Biochemist: A tryptophan on a helix stands out in this site on a bacterial YCII-related domain-containing protein, our target. The binder is a nanobody, numbered sequentially along its chain rather than by an antibody scheme.

The target sequence is: MSDQTLFLAVFLGGKDNPRMKAWMALPEAERRAKEKEGIAAWHAWVERHKAQIVEMGGPLGKTKSISERGIVDTTNLLTGFTVLRAESAEAAAKLFENHPHFALFPGESVEVMPVLAIPGA

The starting nanobody is: QVQLVESGGGLVQAGGSLRLSCAVSGRTNLIWYLGWFRQAPGKEREFVAGILVFFGITYVADSAKGRFTISRDNAKNSVYLQMDSLKPEDTALYYCAATDKYPPSETYEEEELEYWGQGTQVTVSS

Computed backbone of the complex, before any changes:
Amino acid sequence: MSDQTLFLAVFLGGKDNPRMKAWMALPEAERRAKEKEGIAAWHAWVERHKAQIVEMGGPLGKTKSISERGIVDTTNLLTGFTVLRAESAEAAAKLFENHPHFALFPGESVEVMPVLAIPGA
Amino acid sequence: QVQLVESGGGLVQAGGSLRLSCAVSGRTNLIWYLGWFRQAPGKEREFVAGILVFFGITYVADSAKGRFTISRDNAKNSVYLQMDSLKPEDTALYYCAATDKYPPSETYEEEELEYWGQGTQVTVSS
């Protein structure tokens, strides 16, 4: 109970990364089988940690950038997200060791950061 | 814990379109899979379409392929069933249902779905 902080986890993977290219080069039947295995592993991960998951999140689509110059299309490395509670940044990070995103799917990494309190709150 | 509320049903002529909505409330972080099912009078309830919520992967029954599309809107915690080219045989009470368990195959098994809505009526006239 004590020391539980909100963390944002982002699933990173560039569309030009070599692992994604190798994945897309797989025969379709083989790729589908690996997808099914990866989805099952991801579900198992969620089940193990569901008490800590605040928002399961989801995949991220195309990106709009908004600035003084208006709205334009852009790209970044973000492919998905999850929000969770943990007692520390290290504890939060350990939840993602060997995560299916990069262990079974061709993702690159997971980055985890605390959601900070609004100053003065 | 989880509540599902369907809307968007109604009366439509053959060849027409309807969009059904399933509003999801409560402990929504528990929802892994959501499916649409339908039951015509005197028939067993049957799978129509489903979605793996996190991955956005969709399944559609053979009877509805090319005509029905399932999608979701995370901002509104809603899942939609777009029904095009409607036929009289699509007349049924349409339910949404959901579970936090690993999804069934591309078709459904009702026993694996823990949460059910009350249904919305779709009537397709000739």

How do they meet?

Structural biologist: That tryptophan is target W42, and binder W32 in CDR1 and F54 and F55 in CDR2 gather around it. CDR3 lies along the same helix, near target I39, A40 and H43. All structures and outcomes here come from computational prediction, with nothing measured in a lab. Each candidate is built on, and compared with, the current lead, initially the starting nanobody.

Biochemist: What does P104D do in the binder's CDR3?

Structural biologist: It underperforms in silico. Binder P104 has no stable contact with the target, and the variant cannot be placed reliably, so the contacts offer no explanation.

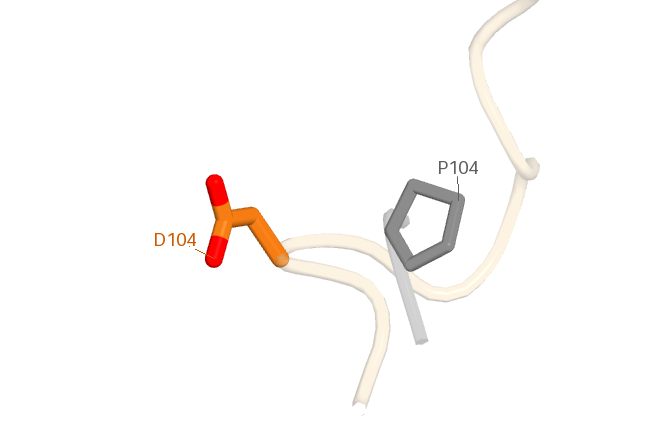
P104D, with no target residue near enough to draw; close-ups show the old side chain in gray, the new in orange and target residues in blue. Here and below, any dashes link polar atoms that lie close in one sampled model; the text goes by what most predictions agree on, which may be fewer bonds.

Biochemist: And F54N, in CDR2?

Structural biologist: That substitution is predicted to diminish binding. Binder F54 rests against target W42, M56, G57 and G58, where the glycines leave backbone accessible to a flat ring. The variant's position is uncertain, but a small, polar asparagine probably cannot cover that surface.

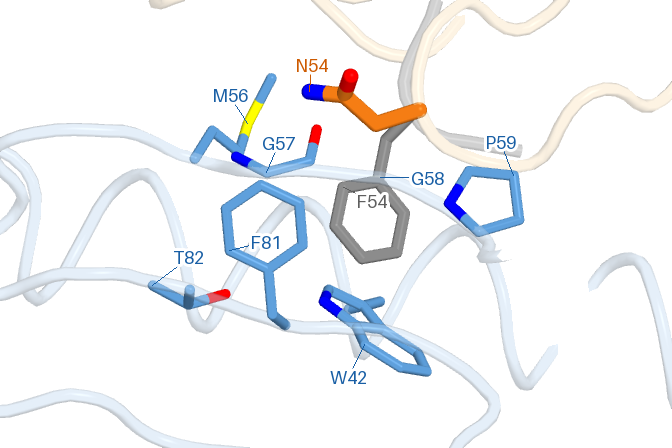
F54N beside target W42, M56, G57 and G58.

Biochemist: What about W32Q+L52W?

Structural biologist: The pair comes out behind in the prediction. Originally, binder W32 contacts target W42, H43 and M56, while binder L52 in CDR2 meets target I39. No dependable arrangement emerges afterward. Losing the broad ring at 32 could hurt, as could crowding at 52.

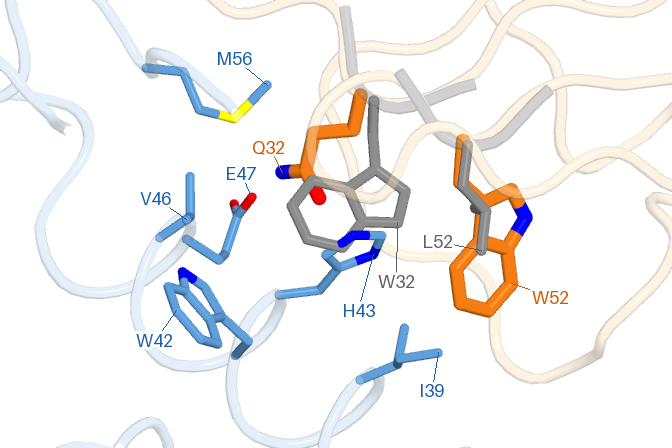
W32Q+L52W with target I39, W42, H43 and M56.

Biochemist: How does L52I+F54S fare?

Structural biologist: It underperforms in silico, and its new contacts are unclear. Isoleucine keeps the hydrophobic character of the binder position facing target I39, whereas serine removes the ring beside target W42. Given F54N, I suspect the serine, though the two effects are not separated.

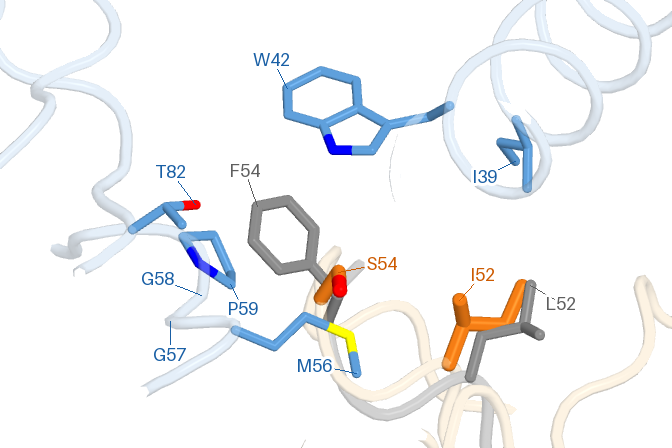
L52I+F54S near target I39, W42 and M56.

Biochemist: Suppose CDR1 and CDR3 each take a tyrosine, N29Y+D100Y?

Structural biologist: Together they are predicted to diminish binding. Binder N29 hydrogen-bonds to the backbone of target I53, and binder D100 has a backbone hydrogen bond with target H43. Either bulky ring might fit poorly, but the variant is too uncertainly placed to tell.

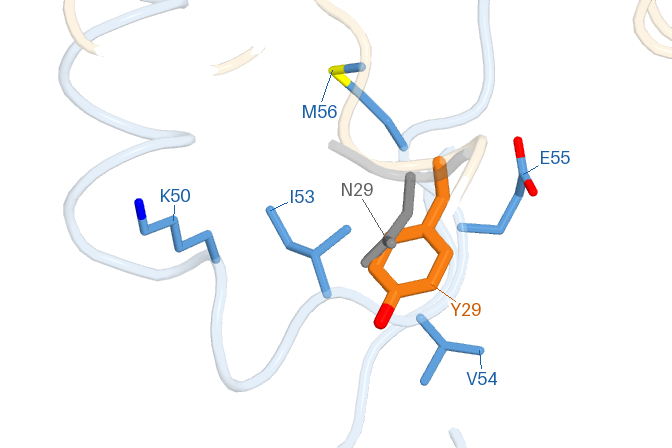
N29Y, overlaid on the earlier design's pose, near target K50, I53 and V54.

Biochemist: What happens with F54N+K101S?

Structural biologist: This candidate falls behind in the prediction, with no trustworthy binding geometry. Binder K101 in CDR3 only grazes target H43, and replacing it apparently does not make up for losing the ring against target W42 and M56.

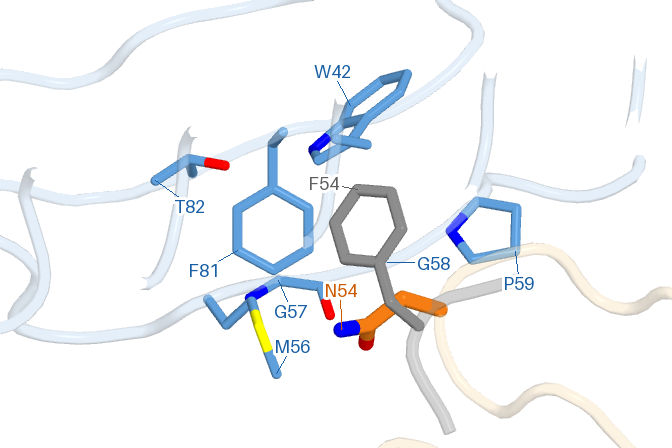
F54N among target W42, M56, G57 and G58.

Biochemist: And N29Q alone?

Structural biologist: It comes out about level in the prediction, so the starting nanobody remains the current lead. Glutamine keeps the amide on a longer arm, but the placement is too doubtful to say whether the hydrogen bond to target I53 survives.

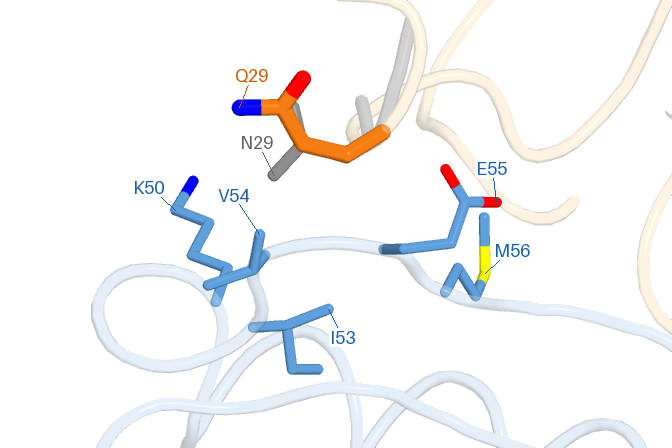
N29Q beside target K50, I53 and V54.

Biochemist: What does P103I do in CDR3?

Structural biologist: It outperforms the starting nanobody in silico and becomes the current lead. Neither proline nor isoleucine touches the target consistently here, so contacts do not explain the gain. Removing proline's backbone constraint might let the loop settle differently.

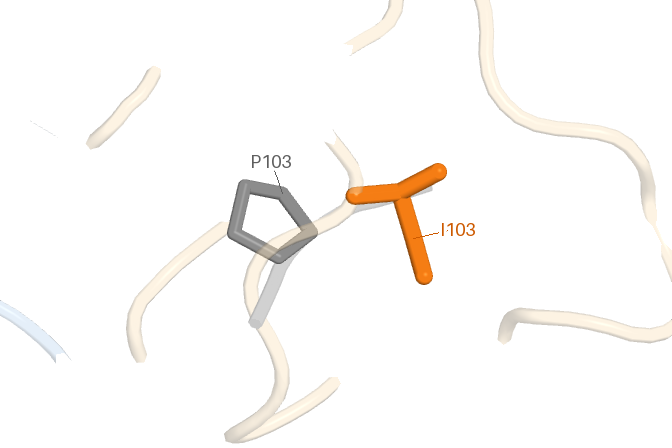
P103I, with no target residue within drawing range.

Biochemist: How about D100T, in the same loop?

Structural biologist: That is predicted to boost binding, and it is carried forward. The backbone hydrogen bond with target H43 is present before and after. In the starting model, binder D100 lies near the similarly negative target E47, so a neutral threonine may ease repulsion. That is tentative, since the close approach is not evident once P103I is in place.

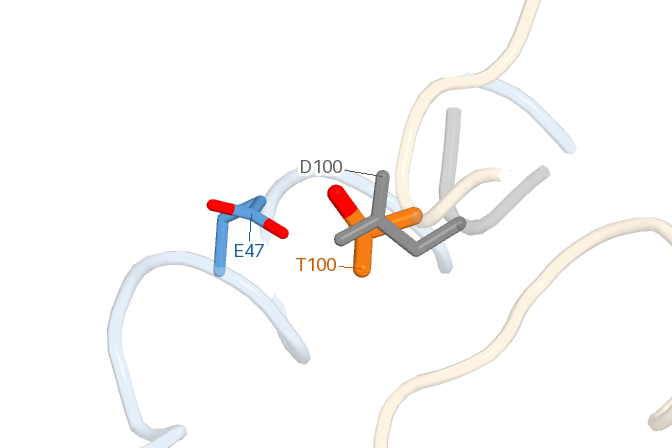
D100T with target E47.

Biochemist: What comes of F54L+F55I?

Structural biologist: It lands far behind the current lead in the prediction. In the lead, binder F54 reaches target F11 as well as W42, M56, G57 and G58, while binder F55 nestles against target I39, W42 and F105. The variant finds no convincing placement. Both replacements are hydrophobic, which suggests that ring size or shape matters at one or both positions.

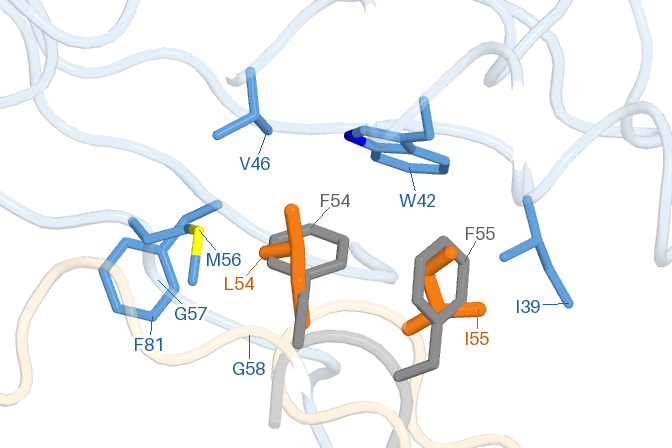
F54L+F55I near target I39, W42, M56 and G57.

Biochemist: And I57K+P104D, across CDR2 and CDR3?

Structural biologist: This candidate comes out ahead in the prediction, and both substitutions join the current lead. Binder I57 only brushes target I39, whereas K57 forms a salt bridge with target E35. Likewise, binder P104 hardly reaches target K36, whereas D104 pairs with its charge. Binder Y102 also regains a backbone hydrogen bond with target H43, seen in the starting model. Matching the helix's charges plausibly helps, but neither substitution can take the credit alone. P104D by itself underperforms on the starting nanobody, so its effect may depend on its neighbors.

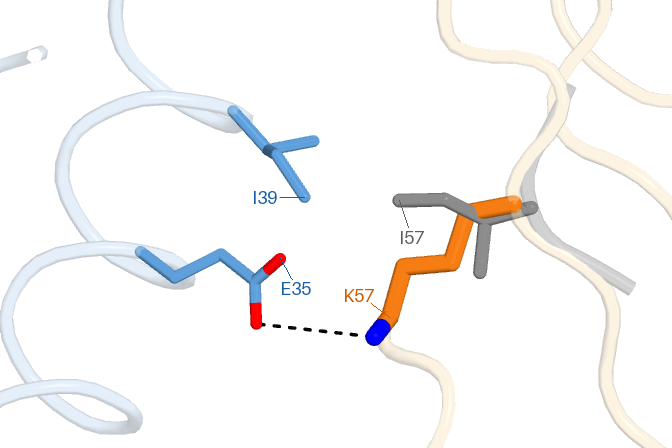
I57K beside target E35 and I39.

Biochemist: What about E106D in CDR3?

Structural biologist: Predicted binding is essentially unchanged, and the lead keeps E106. The glutamate forms a salt bridge with target K36, while the shorter aspartate makes no lasting contact. That bridge seems dispensable, perhaps because binder D104 can pair with the same lysine.

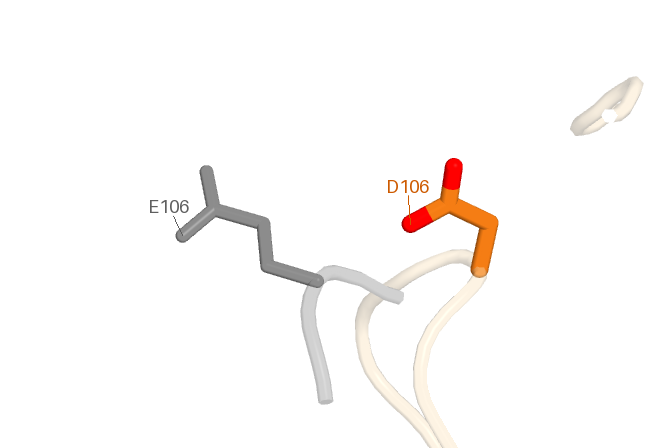
E106D, with the old binder overlaid on the new pose and no target residue near enough to draw.

Biochemist: How does L30Q+F54A do?

Structural biologist: It underperforms badly in silico. Binder L30 in CDR1 leans on target K50 and I53, and glutamine keeps only K50. Alanine at binder position 54 retains target M56 but loses F11, W42, G57 and G58. The missing ring fits the earlier pattern, although L30Q may contribute.

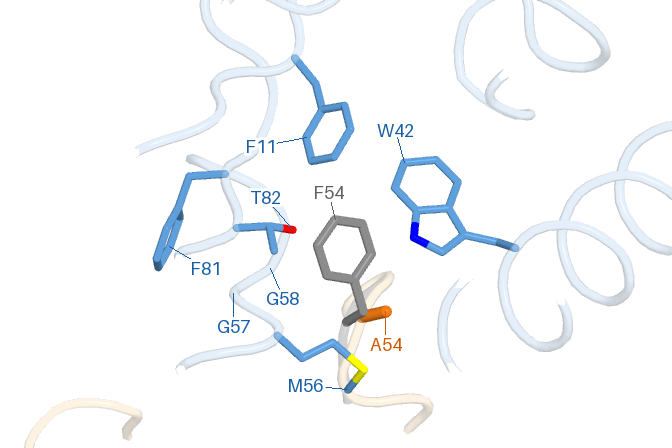
F54A with target F11, W42, M56, G57 and G58.

Biochemist: What does Y102G do in CDR3?

Structural biologist: It roughly ties with the current lead in silico and is not adopted. Binder Y102 lies against target I39, A40 and H43. Glycine gives up that packing but keeps the backbone hydrogen bond with H43. Meanwhile, binder D104 trades its salt bridge with target K36 for a backbone hydrogen bond. The ring appears to matter less than its contacts suggest.

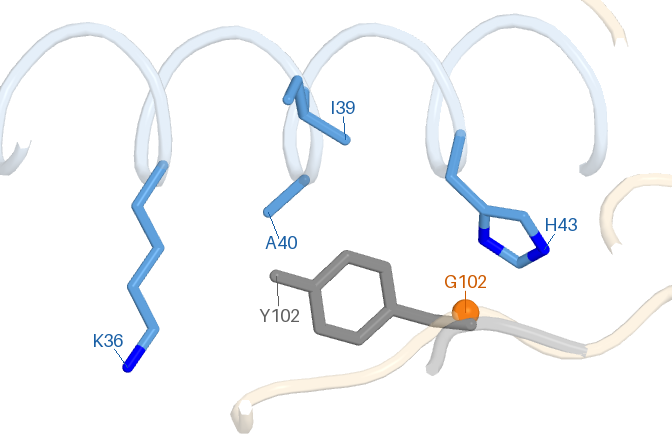
Y102G beside target K36, I39, A40 and H43.

Biochemist: And the combination Y102G+Y108F?

Structural biologist: The prediction is again about even, so the lead stays. Binder G102 loses the same packing and keeps the bond with target H43, while binder K57 gains packing against target E35. Neither tyrosine nor phenylalanine at CDR3 position 108 engages the target steadily.

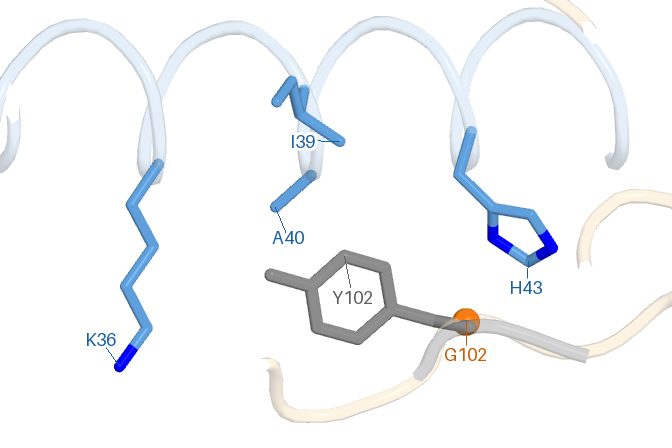
Y102G in the paired candidate, with target K36, I39, A40 and H43.

Biochemist: What happens with I31Y in CDR1?

Structural biologist: It is predicted to diminish binding sharply. Either side chain merely skims target M56, but elsewhere binder W32 loses its contact with target W42, and binder L52 comes away from target I39. The larger ring may disturb how the binder's loops sit together.

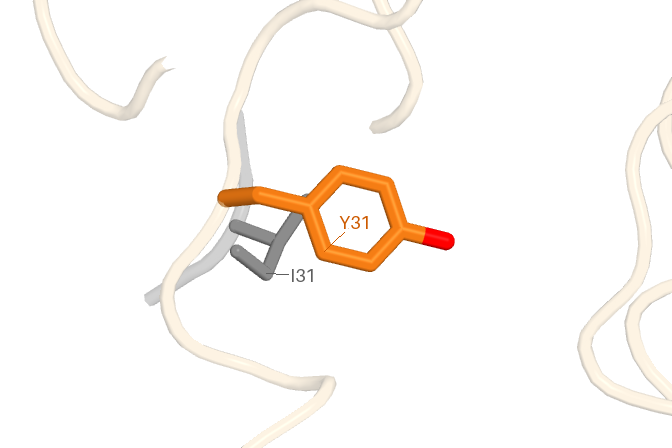
I31Y, with no target residue close enough to show.

Biochemist: And F55K in CDR2?

Structural biologist: That candidate comes out far behind in the prediction. Binder F55 occupies a hydrophobic patch formed by target I39, W42 and F105. The variant has no reliable placement, but lysine would presumably sacrifice ring packing and bring a charge into nonpolar surroundings.

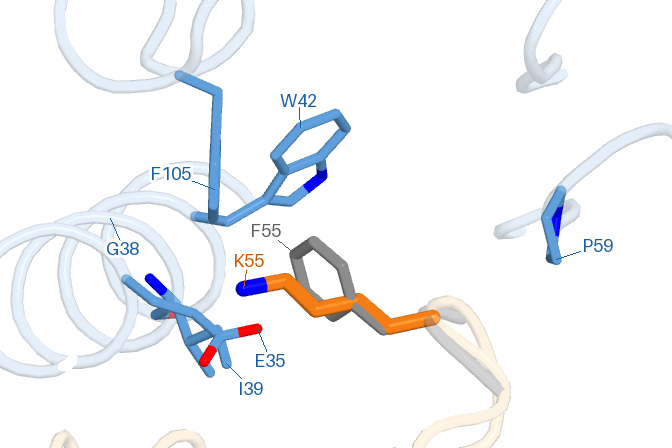
F55K, overlaid on the earlier design's pose, near target E35, I39, W42 and F105.

Biochemist: Which design is best overall?

Structural biologist: The one carrying I57K+D100T+P103I+P104D. It far outperforms the starting nanobody in silico, although confidence in its predicted interface is only moderate.

Its sequence is: QVQLVESGGGLVQAGGSLRLSCAVSGRTNLIWYLGWFRQAPGKEREFVAGILVFFGKTYVADSAKGRFTISRDNAKNSVYLQMDSLKPEDTALYYCAATTKYIDSETYEEEELEYWGQGTQVTVSS

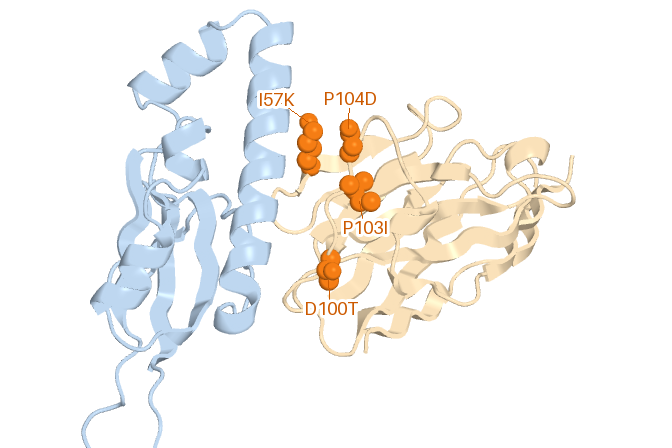
The whole final complex, with the target pale blue, the binder pale orange and side chains that differ from the start as orange spheres.

Biochemist: So what does this target want from a binder?

Structural biologist: The predictions favor an aromatic core around target W42. Binder F54 covers the stretch from target M56 to G58, and binder F55 meets target I39 and F105. Every candidate that replaces either ring falls behind. Binder W32, L52 and L30 add hydrophobic packing, though they are only changed in pairs, so their individual importance is less certain.

Around that core, the predictions favor complementary charges, with binder K57 facing target E35 and binder D104 facing target K36, supported only as a pair. They also prefer neutral threonine to aspartate at binder position 100, near target E47, and isoleucine to proline at 103, for reasons the contacts leave open. Binder position 102 tolerates glycine, with its backbone bond to target H43 intact, and positions 29, 106 and 108 appear to accept conservative changes.

What the predictions disfavor is shrinking the core rings, replacing them with polar or charged side chains, or putting a bulky tyrosine at binder position 31, where a residue that scarcely meets the target still seems able to unsettle the packing nearby.